# Side-chain substitutions in a nanobody against a DUF1540 protein

The target was a DUF1540 domain-containing protein from Agathobacter.

Target sequence: MTRLDCNVEKCAYNADNCCKLREIDVKGTKAKKACDTQCGSFSNKACDCEVSAELAIHKETDVHCDAAKCKYNDHNSCMANQIGIKKNCTPNKCSTECASFECQA

Starting nanobody, numbered sequentially along the chain: EVQLVESGGRLVRTGGSLRLSCAASGDIYRISTVGWFRQAPGKEREVVAEIQIRNGDPWHADFVKGRFTISRDNAKNTVYLQMNSLKPEDTAVYYCAAVLRFSDGKYRLHWGQGTQVTVSS

This is the structural model for those sequences.
């Protein structure tokens, strides 16, 4: 379990900068930097609210991650004590990224 | 498809104990989290406890901490709610529900049928 801070307020599962999911997927098989990653569990709040309405808010989340170059990745599990998921917005679209990604040298 | 069957609800006296069971079958590999919820007559359904199936990590609502304990037996595909020091205000229909994780990263909530718990004075 990893302490998770998430500022992606448009996500259906975001509440109080935490996540209502007990586990998430971080994607970035070819990632070499944080902006190459994304939260694969993101769901737009406008489109999906059924699961979010029923679940509690959790400070820790089990993070599955396929970004193999991240120093915290161990067999597709995040071993960091704390991570941040943040918005990665351009003028024309918003996406997510794992702000805690560190490329292993 | 997932099926959830709750059992163990019955009448008990104040201060008593009760253990609820939620047995899962079918596509159980999709289950990420199992939660216990309750709904008293005339009240909204509320979350009581959750457990992440993979690592067994529990969570309990503040109003049941110290009295209720969620646990799992993965060999039996069953989640339990041990309820101690029961009070009349614990009277409700108790539901288990599973958060199902799909390969596209989407999540859905699947509900059991519920089991009645009644706590008498």

All structures and binding effects described here were computed rather than measured.

## CDR3 and CDR2 around target residues 21 to 23

The first variant, Tyr107His in CDR3, gave a large predicted gain in affinity. Tyrosine had rested against target Tyr13, Leu21 and Ser41 and hydrogen-bonded to Ser41. Histidine kept the Leu21 contact and bonded instead to the backbone of target Glu23. The smaller ring probably placed a polar nitrogen where the target's main chain could pair with it, although contacts also shifted elsewhere. This variant became the parent sequence.

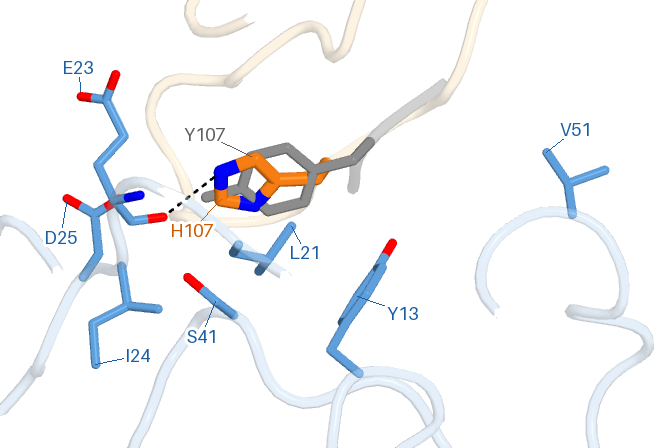
Tyr107His is shown with the old side chain gray, the new one orange, and target residues including Tyr13, Leu21, Glu23 and Ser41 blue. Here and below, any dashes link polar atoms that lie close in one sampled model; the discussion ignores those that don't recur across predictions.

Gln52Tyr, in CDR2, was expected to enhance affinity greatly. Glutamine had hydrogen-bonded to target Arg22 and Asp62. Tyrosine preserved the bond to Asp62 and lay against Arg22, Glu23 and Asp62, while binder Ser32 and Arg54 regained polar contacts with target Glu23. The ring plausibly offered these charged side chains a broad surface while retaining a hydrogen-bond donor. Tyr52 joined His107 in the parent sequence.

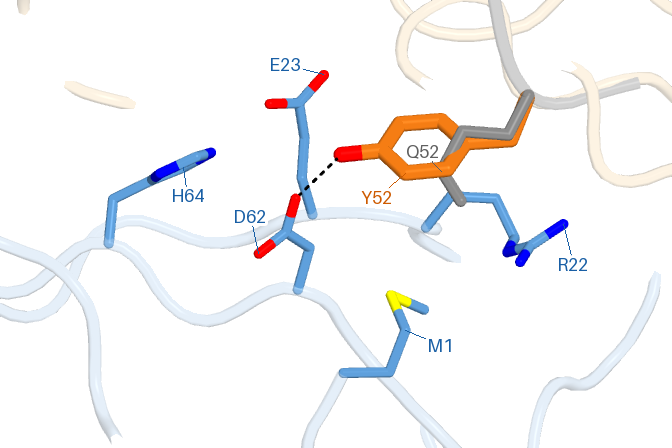
Gln52Tyr is shown with target Arg22, Glu23, Asp62 and His64.

## Contacts near target His58 and Ser41

Glu50Arg, also in CDR2, ranked far lower than the parent sequence. Glutamate had hydrogen-bonded to target His58 and the backbone of Ala56. Arginine still reached His58, but lost Ala56 and brought a positive charge close to target Arg22. Repulsion was a likely cause, perhaps compounded by loss of the salt bridge between binder Arg45 and target Glu54. Glu50 was retained.

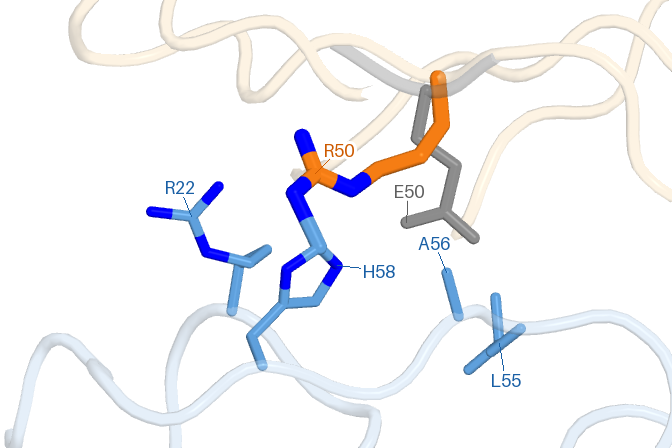
Glu50Arg is shown with target Arg22, Leu55, Ala56 and His58.

The CDR3 substitution Gly105Arg was predicted to be deleterious and was not kept. The glycine backbone had hydrogen-bonded to target Ser41, whereas arginine leaned on target Ser43. The nanobody shifted, and its Arg101 lost a salt bridge to target Asp25. Glycine permits backbone shapes that other residues adopt poorly, and this loop may have needed one.

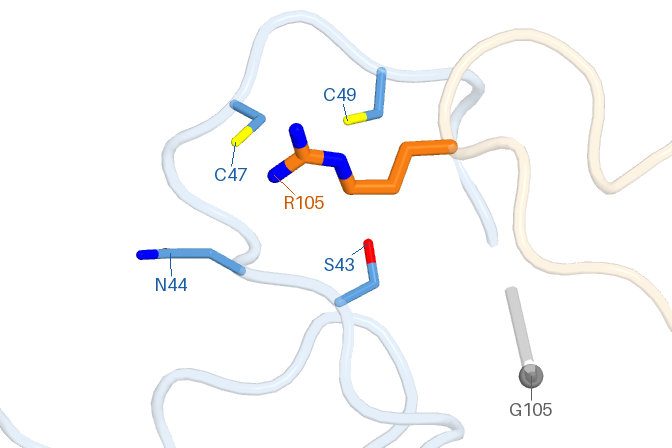
Gly105Arg is shown with target Ser43, Asn44, Cys47 and Cys49, with the old binder laid onto the new pose.

Trp59Tyr, in CDR2, was predicted to be neutral. Tryptophan had covered target Ala56 and His58, while the smaller tyrosine reached only Ala56. The contact with His58 therefore seemed dispensable, at least with an aromatic ring still in place. The parent sequence kept tryptophan.

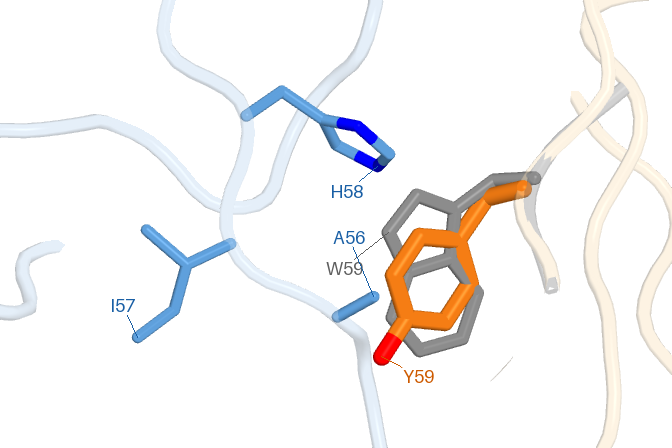
Trp59Tyr is shown with target Ala56, Ile57 and His58.

## CDR1 and the middle of CDR3

In CDR1, Thr33Ile ranked about level with the parent sequence and was not carried forward. Threonine had only grazed target Arg22, and isoleucine made fuller contact with both Leu21 and Arg22. Binder Asp57, however, lost its backbone hydrogen bond to Arg22, which may have offset the added packing.

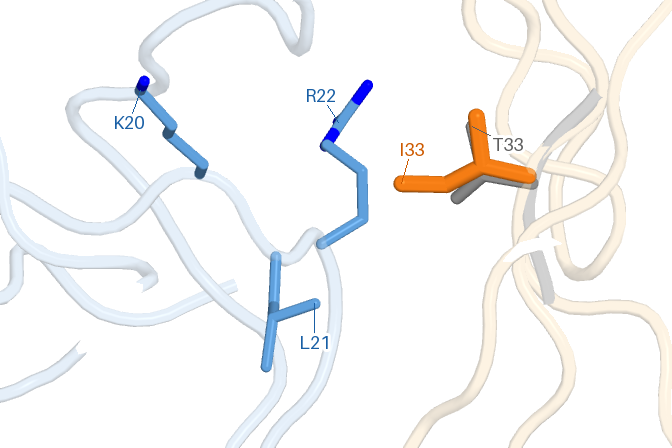
Thr33Ile is shown with target Lys20, Leu21 and Arg22.

Gly105Lys was expected to reduce affinity. The backbone bond to target Ser41 disappeared, and lysine found no lasting partner. Binder Arg108 picked up contacts with target Tyr13 and Leu21, but binder Arg54 lost its salt bridge to target Glu23. As with arginine, the disturbance appeared to spread beyond the substituted residue, and glycine stayed.

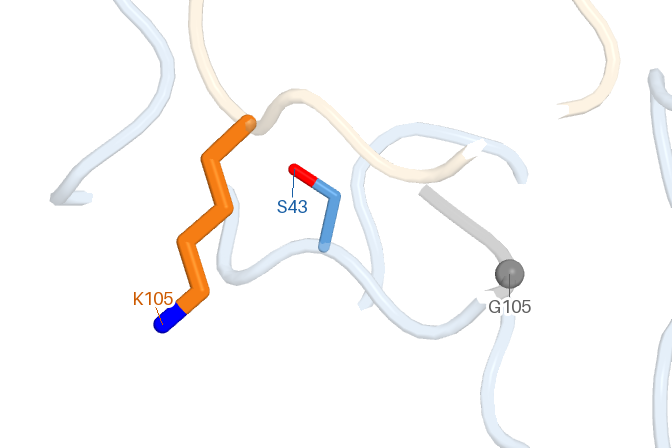
Gly105Lys is shown with target Ser43, with the old binder superimposed on the new pose.

Nearby, Ser103Asp left predicted affinity essentially unchanged and was not adopted. Both serine and aspartate merely brushed target Lys27. Although the new charge was complementary to that lysine, no salt bridge formed, suggesting that the position lay too far out to benefit.

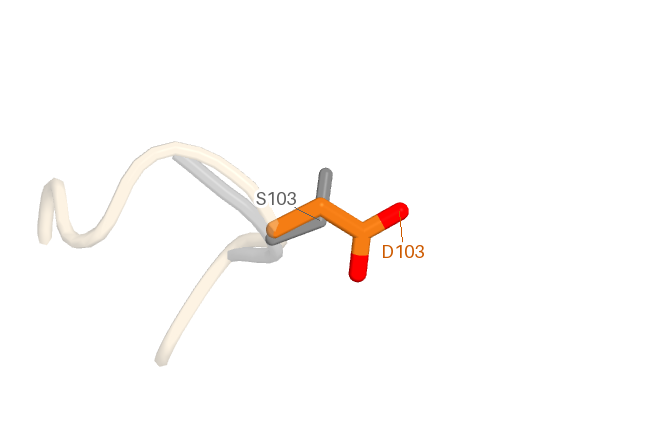
Ser103Asp is shown with no target residue close enough to be drawn.

The same exchange in CDR1, Ser32Asp, produced a large predicted loss. The serine hydroxyl had hydrogen-bonded to target Glu23. Aspartate remained against that residue but set one carboxylate beside another. The resulting repulsion probably outweighed new hydrogen bonds from binder Tyr52 and Arg54 to target Glu23 and His64, respectively. Ser32 remained.

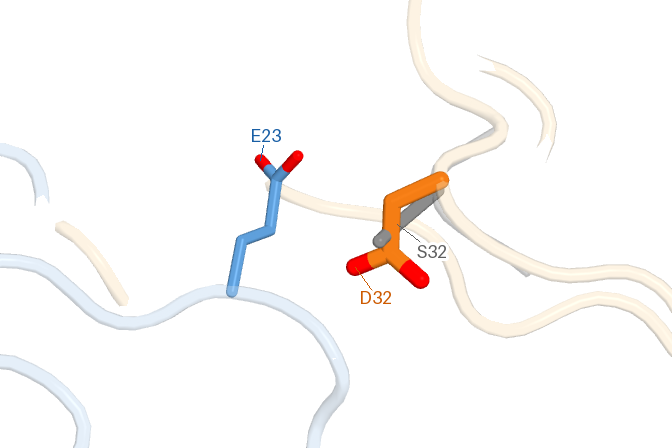
Ser32Asp is shown with target Glu23.

Thr33Ser was expected neither to help nor to hurt, and the parent sequence stood. Like threonine, serine scarcely reached target Arg22. Binder Glu50 meanwhile traded its contacts with target Ala56 for a salt bridge to Arg22. With serine, threonine and isoleucine ranking alike, position 33 appeared to contribute little.

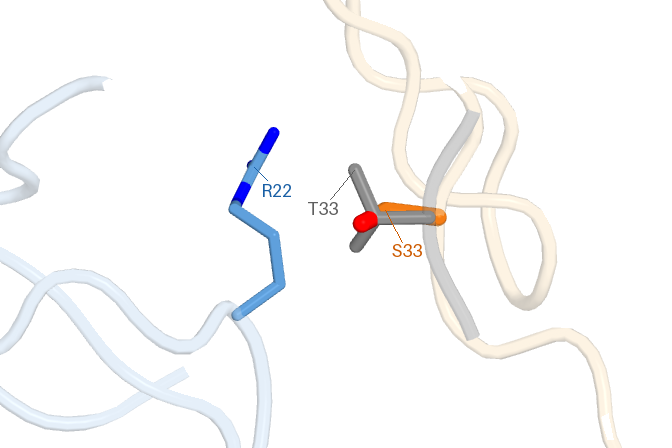
Thr33Ser is shown with target Arg22.

## CDR2 between target Arg22 and His58

Glu50Asp ranked about the same as the parent sequence and did not replace it. The shorter side chain gave up target Ala56, kept the hydrogen bond to His58 and formed a salt bridge with Arg22. A carboxylate could apparently find comparable partners here at either length.

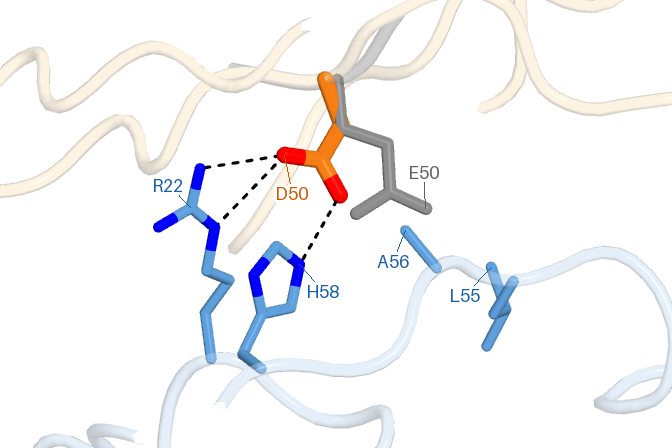
Glu50Asp is shown with target Arg22, Leu55, Ala56 and His58.

Glu50Val was predicted to be strongly deleterious and was set aside. Valine made only glancing contact with target Ala56 and His58, and its nonpolar side chain could replace neither of glutamate's hydrogen bonds. Together, the substitutions at this position suggested a need for negative charge: both acids served, whereas arginine fared poorly even with a bond to His58.

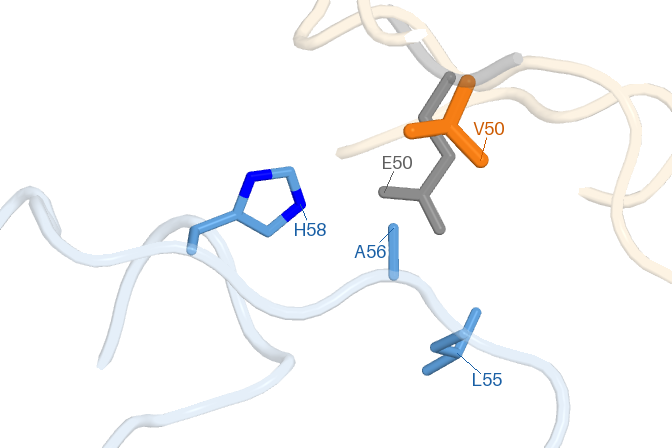
Glu50Val is shown with target Leu55, Ala56 and His58.

## Loops facing target Ser41 and the acidic patch

Gly105Leu ranked lower than the parent sequence, which again kept glycine. Leucine made no stable target contact, the backbone bond to target Ser41 was lost, and binder Arg54 and Arg101 lost salt bridges to target Glu23 and Asp25, respectively. Because an uncharged residue behaved like arginine and lysine, bulk or backbone geometry was a likelier explanation than charge.

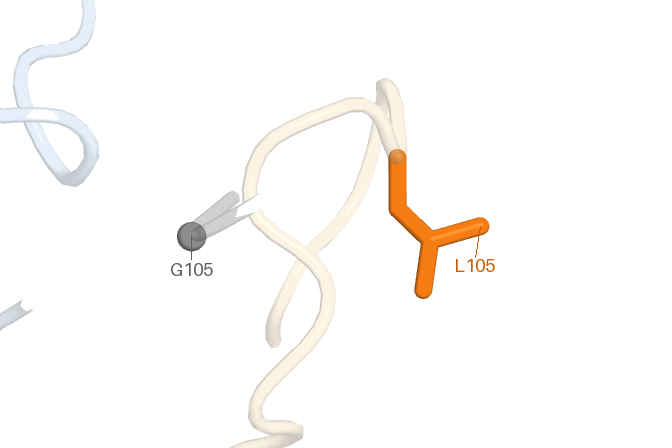
Gly105Leu is shown with the old binder laid onto the new pose and no target residue near enough to draw.

Tyr52Arg was expected to reduce affinity sharply and was not retained. Arginine still lay against target Arg22 and Asp62 and formed a salt bridge with Asp62, but it lost tyrosine's contact with Glu23. Binder Asp57 also loosened its hold on target Arg22. Since glutamine had likewise ranked far below tyrosine, a ring spanning all three target residues seemed more valuable than a polar or charged link to Asp62.

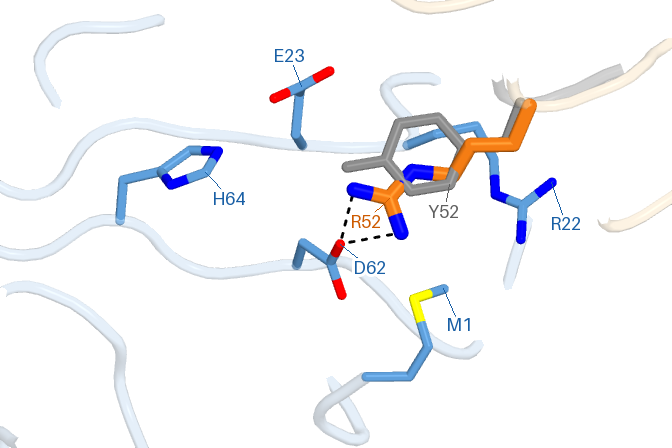
Tyr52Arg is shown with target Arg22, Glu23, Asp62 and His64.

His107Pro brought a predicted loss, leaving histidine in the parent sequence. Proline touched target Tyr13, Leu21 and Ser41, much as the original tyrosine had. Having neither a backbone NH nor a polar side chain, it lost both histidine's main-chain bond to Tyr13 and the bond to the Glu23 backbone. Tyrosine had also lacked these bonds, supporting the inference that they mattered more than wider packing.

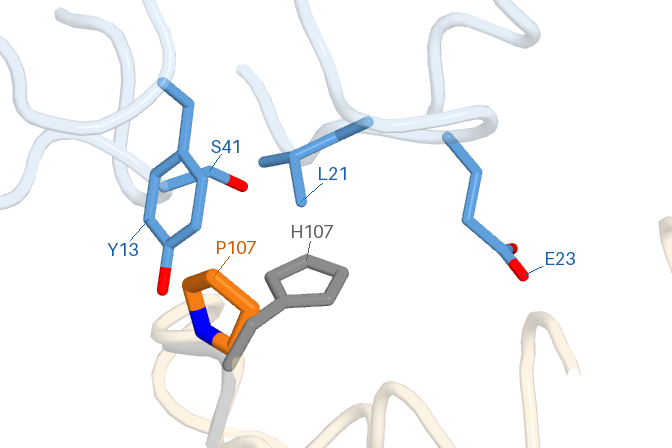
His107Pro is shown with target Tyr13, Leu21, Glu23 and Ser41.

Arg101His, in CDR3, was predicted to be neutral and was not carried forward. Arginine had formed salt bridges with target Glu23 and Asp25 and touched His64. Histidine hydrogen-bonded to both acids and stayed against Glu23. Engaging the two carboxylates thus appeared sufficient, whether by salt bridges or by hydrogen bonds.

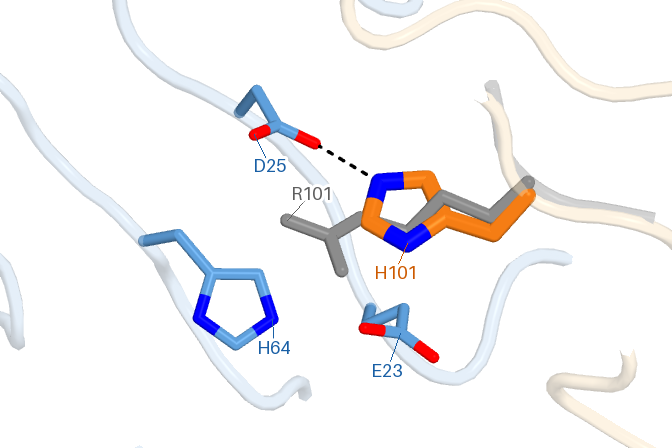
Arg101His is shown with target Glu23, Asp25 and His64.

## The interface as a whole

The best design overall was Tyr107His + Gln52Tyr, which ranked far higher than the starting nanobody and had a confidently predicted interface.

Final sequence: EVQLVESGGRLVRTGGSLRLSCAASGDIYRISTVGWFRQAPGKEREVVAEIYIRNGDPWHADFVKGRFTISRDNAKNTVYLQMNSLKPEDTAVYYCAAVLRFSDGKHRLHWGQGTQVTVSS

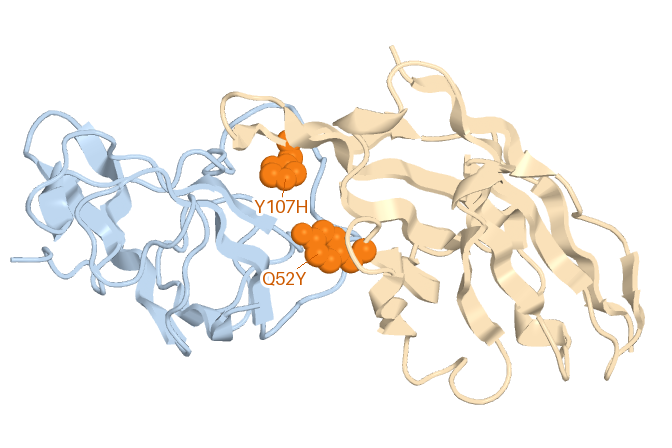
The final complex is shown with the target pale blue, the binder pale orange, and the substituted side chains Tyr52 and His107 as orange spheres.

The predictions favored a binder that closely complemented target Leu21, Arg22 and Glu23. On the binder, this meant histidine at 107 to pair with the target backbone, tyrosine at 52 to combine packing with a hydrogen bond, serine at 32 beside target Glu23, and arginine or histidine at 101 to engage target Glu23 and Asp25. They also favored an acidic residue at 50 and glycine at 105. Binder Phe37, Arg45, Val47, Val99, Leu109 and Trp111 covered the target stretch from Glu54 to Ala56, although no variant tested them.

Binder positions 33, 59 and 103 tolerated the substitutions tried without a predicted gain. The changes to avoid were those that put like charges together, as at 32 and 50, removed hydrogen bonds at 50 or 107, gave up the ring at 52, or placed a bulky side chain at 105.